# Reading a nanobody's interface with Cmr5

The target is Cmr5, a CRISPR type III-B/RAMP module-associated protein from Bacteroidota, possibly just one domain of it: MVTEEEKEEISKKVSFDFEKLKGFISENEDFVKKDASAGIFSLGVLVHLVFSMQQANLGSTPFEKKLKGLHIASRDVERIYTEAVEKINQYSYQNTYKDLREFIADKLSTHKKEIEKMSNQEISFNFVCGLELGRKFKS

The starting binder is a nanobody: QVQLQESGGGLVQAGGSLRLSCAASGNISSIKGMGWYRQAPGKEREFVAGIGRRFTVYADSVKGRFTISRDNAKNTVYLQMNSLKPEDTAVYYCAALISNDKNDYWGQGTQVTVSS

The site is mostly helical. The target's Phe24, Phe31, Phe125, Val128 and Leu133 offer a hydrophobic surface, flanked by polar residues including Asp30, Gln121, Glu122 and Glu132. The binder meets it with CDR2, CDR3 and part of its framework.

All structures and outcomes here come from computation, not experiment. Numbering runs sequentially along each chain, without an antibody scheme. Substitutions are always in the binder, and each design is built on and compared with the best so far, the incumbent.

## CDR2 and CDR3

True or false: histidine in place of Arg53, with aspartate in place of Phe55, would favor predicted binding.

Prediction: False; it would disfavor binding. His53 still touches the target's Asp30 but lacks arginine's salt bridge. Asp55 keeps the target's Phe31 and loses Phe24, bringing charge to an aromatic surface. Either substitution could be responsible.

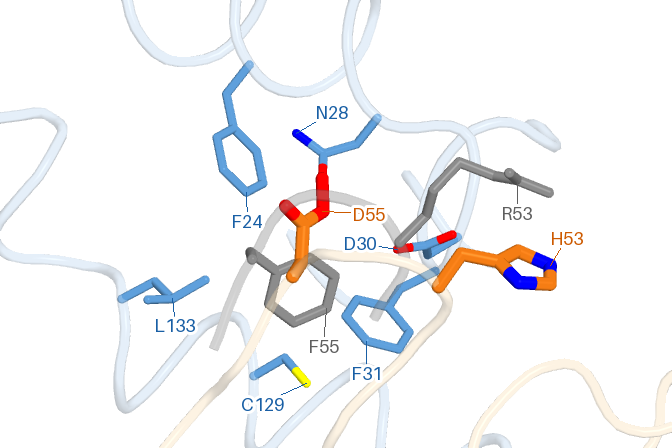
Aspartate for Phe55 and histidine for Arg53 near the target's Phe24, Asp30 and Phe31, with old side chains gray, new ones orange and target residues blue. In every panel, a dashed line is a polar contact in that particular model; the description keeps to bonds found in a majority of the models.

With serine in place of Asp101, is the binder expected to attach better?

Prediction: No, about as before, so the incumbent stays. Asp101 only grazes the target's Lys117 and Ser119, and serine only Ser119, so little seems at stake.

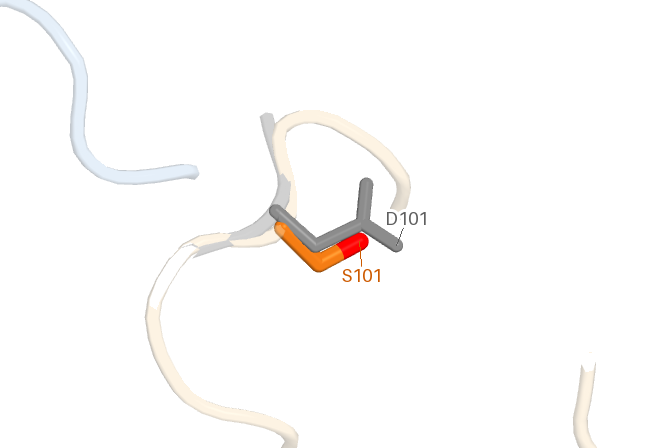
Serine for Asp101, with no target residue near enough to draw.

Does leucine in place of Phe55, with asparagine in place of Asp104, tighten or loosen modelled binding?

Prediction: It loosens it greatly. Leu55 keeps the target's Phe24 and Phe31, adding Leu133 and a backbone hydrogen bond to Asp30. Asn104 still lies against the target's Gln121 but loses the hydrogen bond to its backbone. That loss may matter, though the contacts hardly explain so large a drop.

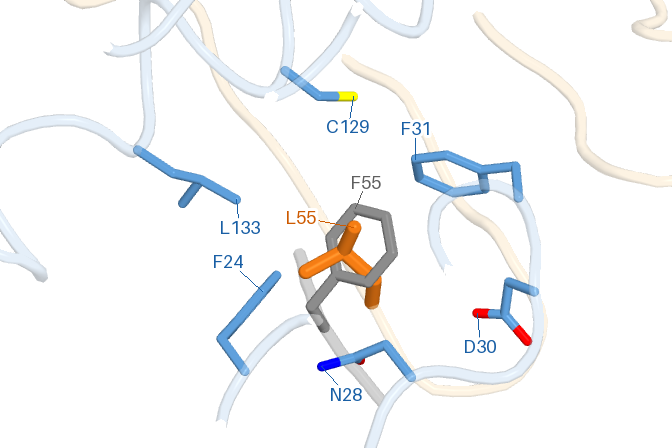
Leucine for Phe55, near the target's Phe24, Asp30, Phe31 and Leu133.

True or false: serine in place of Val57, with threonine in place of Asp104, would favor predicted binding.

Prediction: False; it would strongly disfavor binding, and no reliable pose emerges. In the incumbent, Val57 rests against the target's Glu132 and Leu133, while Asp104 bonds to Gln121. Serine offers less hydrophobic surface and threonine no charge, but their contacts are unknown.

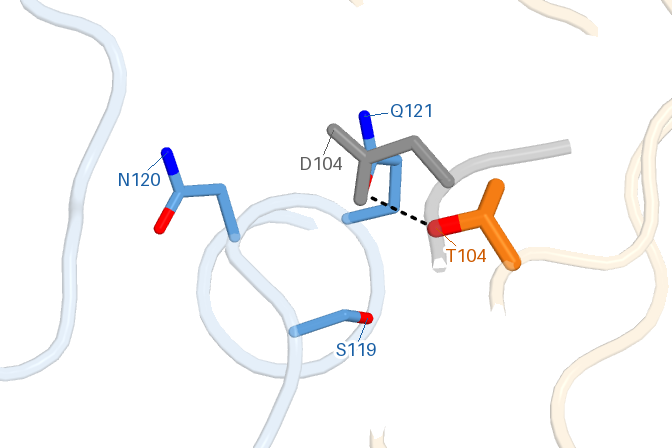
Threonine for Asp104, near the target's Ser119, Asn120 and Gln121.

## Across the three loops

With proline in place of Lys32, in CDR1, is the binder expected to attach better?

Prediction: Yes, and this design becomes the incumbent. Lysine only brushes the target's Asp30, whereas proline sits against it, and the binder's Arg54 now leans on Glu27. Proline's restricted backbone may settle the loop into a closer fit.

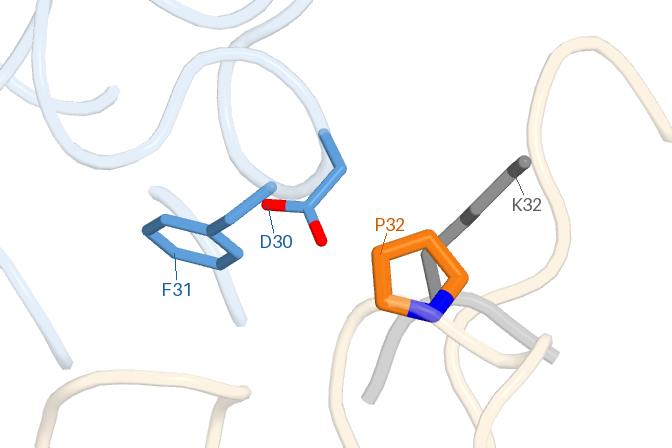
Proline for Lys32, beside the target's Asp30 and Phe31.

Does tyrosine in place of Phe55, with alanine in place of Leu97, tighten or loosen modelled binding?

Prediction: It loosens it. Tyr55 keeps the target's Phe24, Asn28 and Phe31, trading Leu133 for Cys129. Ala97 still meets the target's Glu122 and Phe125 but cannot reach Phe31. An added hydroxyl or a shortened side chain could each spoil hydrophobic packing.

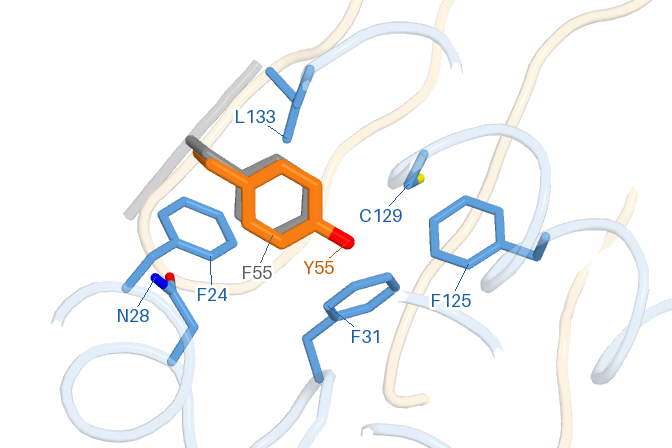
Tyrosine for Phe55, among the target's Phe24, Phe31, Cys129 and Leu133.

True or false: isoleucine in place of Ala96, with serine in place of Asn100, would favor predicted binding.

Prediction: False; it would disfavor binding. Ile96, like alanine, scarcely reaches the target's Gln121. The backbone of Asn100 hydrogen-bonds to the target's Glu122, while Ser100 makes no lasting contact, which may reflect a shift in CDR3.

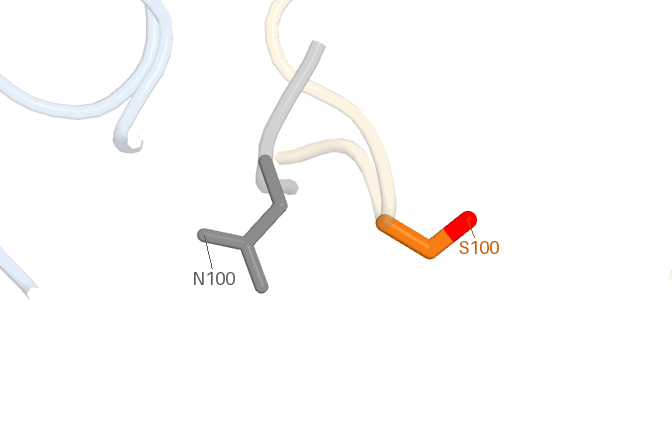
Serine for Asn100, with the old binder laid onto the new pose and no target residue near enough to draw.

With leucine in place of Val57, is the binder expected to attach better?

Prediction: No, far less well, and the pose becomes uncertain. Leucine is hydrophobic too, but longer and branched farther from the backbone. The space against the target's Glu132 and Leu133 probably demands valine's compact shape.

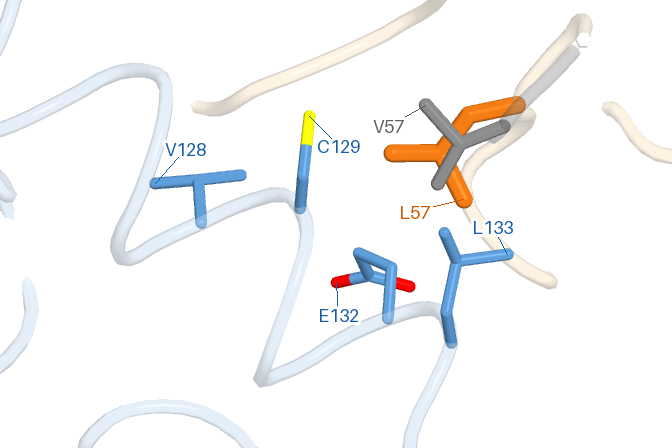
Leucine for Val57, near the target's Val128, Cys129, Glu132 and Leu133.

Does serine in place of Gly50, with asparagine in place of Val57, tighten or loosen modelled binding?

Prediction: It loosens it greatly, again without a dependable pose. Gly50 only skims the target's Phe125, and serine adds bulk there. Asparagine puts a polar group where valine meets the target's Leu133. Position 57 is the natural suspect, though this pair cannot isolate it.

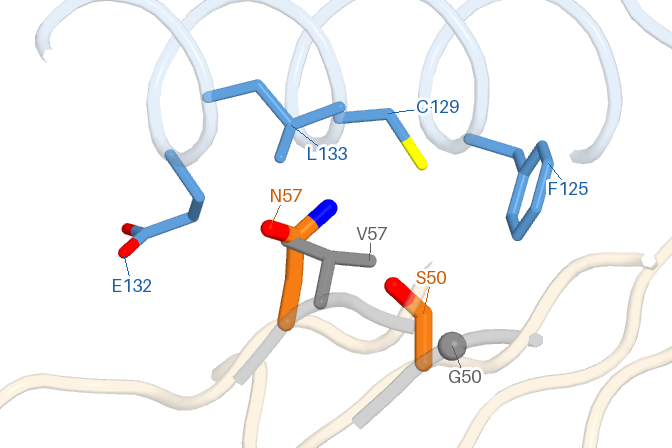
Asparagine for Val57 and serine for Gly50, near the target's Phe125, Glu132 and Leu133.

True or false: isoleucine in place of both Pro32 and Asn100 would favor predicted binding.

Prediction: False; it would disfavor binding. Ile32 has only glancing contact with the target's Asp30, and Ile100 loses the backbone bond to Glu122. The binder's Asp101 also loses its backbone bond to Ser119, so either loop may be displaced.

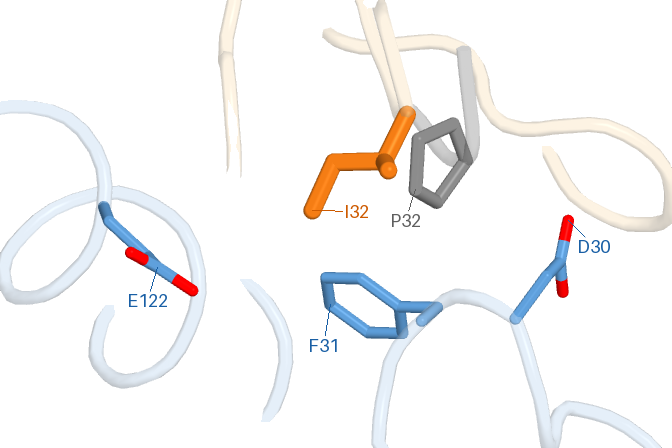
Isoleucine for Pro32, near the target's Asp30, Phe31 and Glu122.

## The surfaces facing Phe31 and Gln121

With valine in place of Phe55 and tyrosine in place of Asp104, is the binder expected to attach better?

Prediction: No, far less well, with no trustworthy pose. Valine is probably too short to span the target's Phe24, Asn28, Phe31 and Leu133 as phenylalanine does. Tyrosine replaces a small acid that hydrogen-bonds to the target's Ser119 and Gln121.

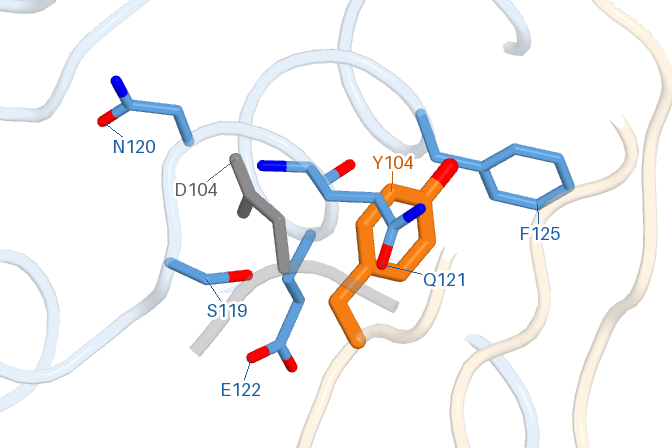
Tyrosine for Asp104, with the variant laid onto the earlier design's pose, near the target's Ser119, Gln121 and Phe125.

Does tryptophan in place of Tyr58, with phenylalanine in place of Tyr105, tighten or loosen modelled binding?

Prediction: It loosens it. Either ring at 58 hardly meets the target's Glu132, and position 105 keeps its backbone bond to Gln121. The binder's Arg54 and Ala95 lose some packing, but the substituted positions' contacts offer no explanation.

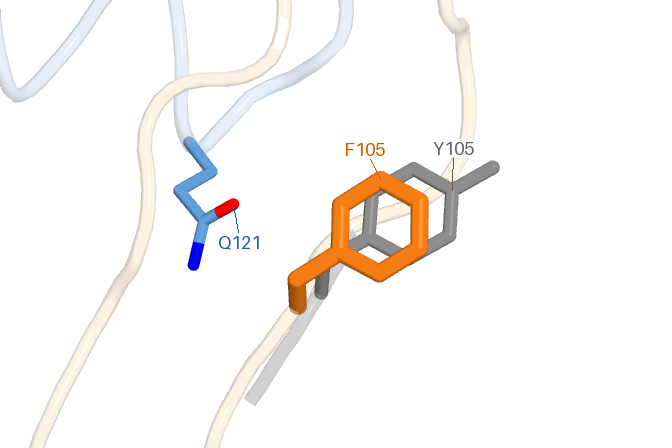
Phenylalanine for Tyr105, beside the target's Gln121.

True or false: tyrosine in place of Asp104, on its own, would favor predicted binding.

Prediction: False; it would disfavor binding. The ring lies against the target's Gln121, Glu122 and Phe125 but gives up aspartate's hydrogen bonds, which appear to be worth more. The drop is smaller than with Val55 alongside, suggesting that valine adds its own penalty.

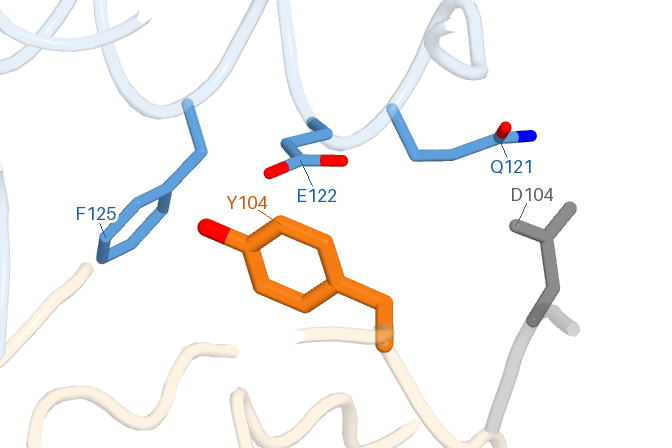
Tyrosine for Asp104, with the old binder laid onto the new pose, near the target's Gln121, Glu122 and Phe125.

With isoleucine in place of Leu97 and serine in place of Asp101, is the binder expected to attach better?

Prediction: Yes, and both are carried forward. Ile97 keeps the target's Glu122 and Phe125 while trading Phe31 for Gln121, and the binder's Ser99 gains a hydrogen bond to Glu122. Ser101 preserves the backbone bond to the target's Ser119. Serine's earlier neutrality points tentatively to isoleucine.

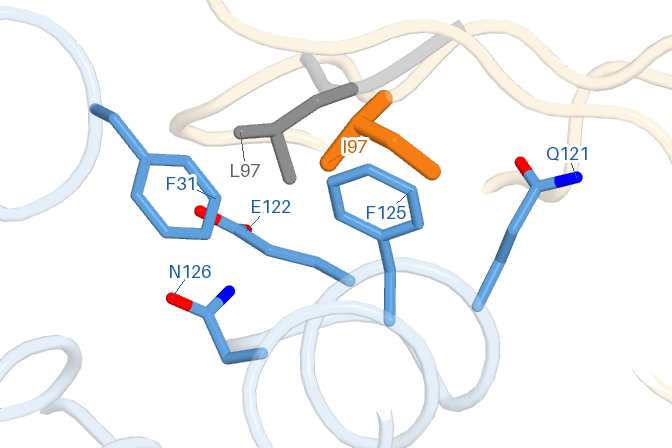
Isoleucine for Leu97, among the target's Phe31, Gln121, Glu122 and Phe125.

Does arginine in place of Pro32, with alanine in place of Gly33, tighten or loosen modelled binding?

Prediction: It tightens it, giving a new incumbent. Pro32, by now resting on the target's Phe31, yields to an arginine that just grazes Asp30. Gly33 scarcely reaches the target's Phe125, whereas alanine meets both Phe31 and Phe125. Its methyl plausibly fills a gap, though neither substitution is tested alone.

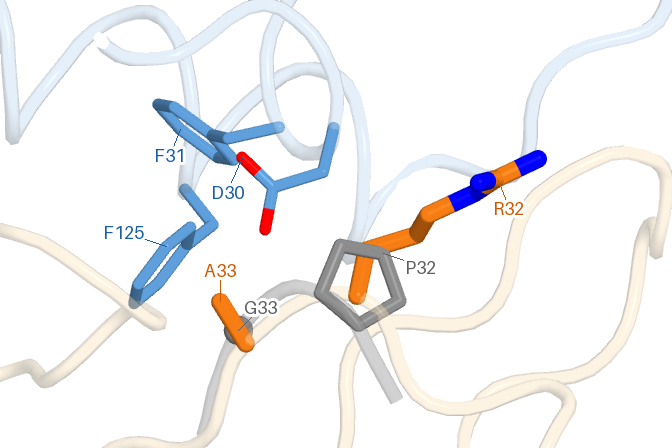
Arginine for Pro32 and alanine for Gly33, near the target's Asp30, Phe31 and Phe125.

True or false: leucine back in place of Ile97 would favor predicted binding.

Prediction: False; it would disfavor binding. Leucine regains the target's Phe31 but leaves Gln121, and the binder's Ser99 loses its bond to Glu122. This isolates a preference for isoleucine, whose branching near the backbone may position the loop better.

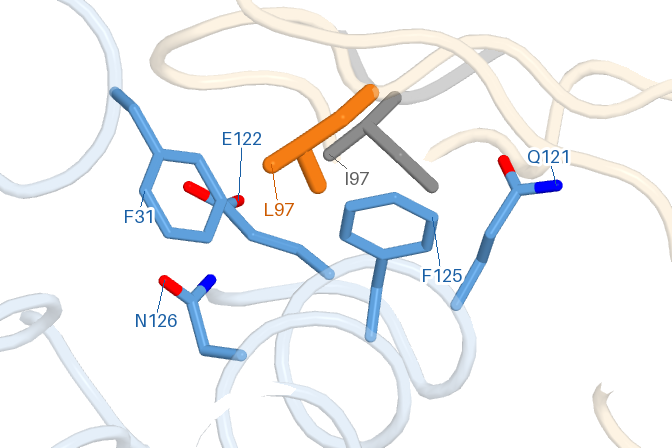
Leucine for Ile97, among the target's Phe31, Gln121, Glu122 and Phe125.

With aspartate alone in place of Phe55, is the binder expected to attach better?

Prediction: No, less well. Asp55 keeps the target's Phe24 and hydrogen-bonds to Asn28, but loses Phe31. The new bond apparently cannot repay replacing an aromatic ring with a charge on this hydrophobic patch.

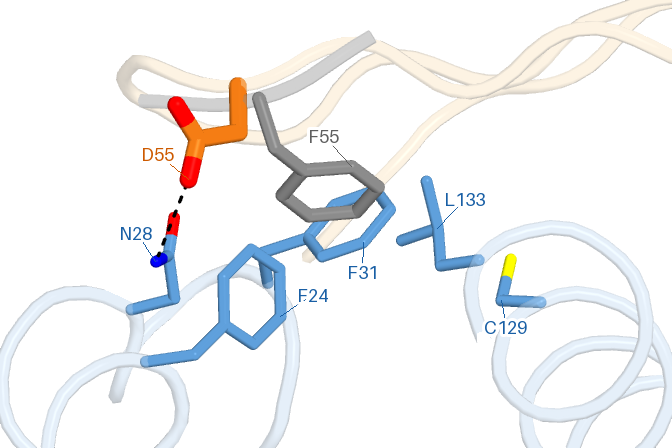
Aspartate for Phe55, near the target's Phe24, Asn28 and Phe31.

## The whole interface

The best design carries Arg32, Ala33, Ile97 and Ser101. It is predicted to bind far better than the start, with a confidently modelled interface: QVQLQESGGGLVQAGGSLRLSCAASGNISSIRAMGWYRQAPGKEREFVAGIGRRFTVYADSVKGRFTISRDNAKNTVYLQMNSLKPEDTAVYYCAAIISNSKNDYWGQGTQVTVSS

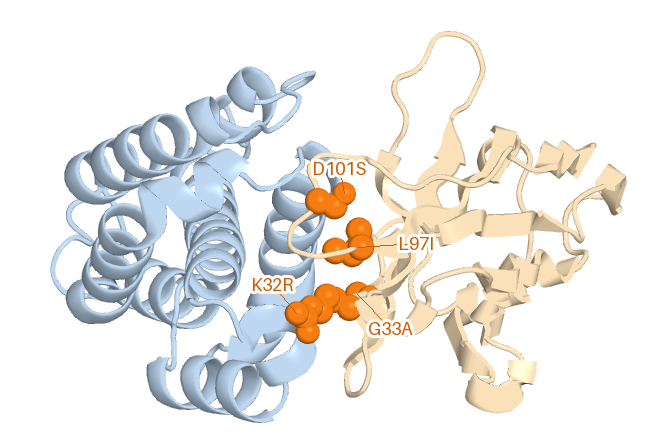
The final complex, with the target pale blue, the binder pale orange and side chains that differ from the start as orange spheres.

What does this target want? The predictions favor closely fitted hydrophobic side chains: the binder's Phe55 against the target's Phe24 and Phe31, Val57 against Cys129, Glu132 and Leu133, and Ile97 against Gln121, Glu122 and Phe125. Ala33 probably helps cover the target's Phe31 and Phe125, while the framework's Phe47 also meets Phe125, untested by substitution.

Around that core, they favor a small hydrogen-bonding acid at binder position 104, facing the target's Gln121, and a CDR3 shape that lets Ser99 bond to Glu122. Position 101 accepts serine or aspartate.

They argue against charge at 55, a longer side chain at 57 and a bulky ring at 104. Polar residues at 57 and replacements for Asn100 also fare badly, though only in pairs. Added contacts alone are a poor guide when they cost shape fit or an existing hydrogen bond.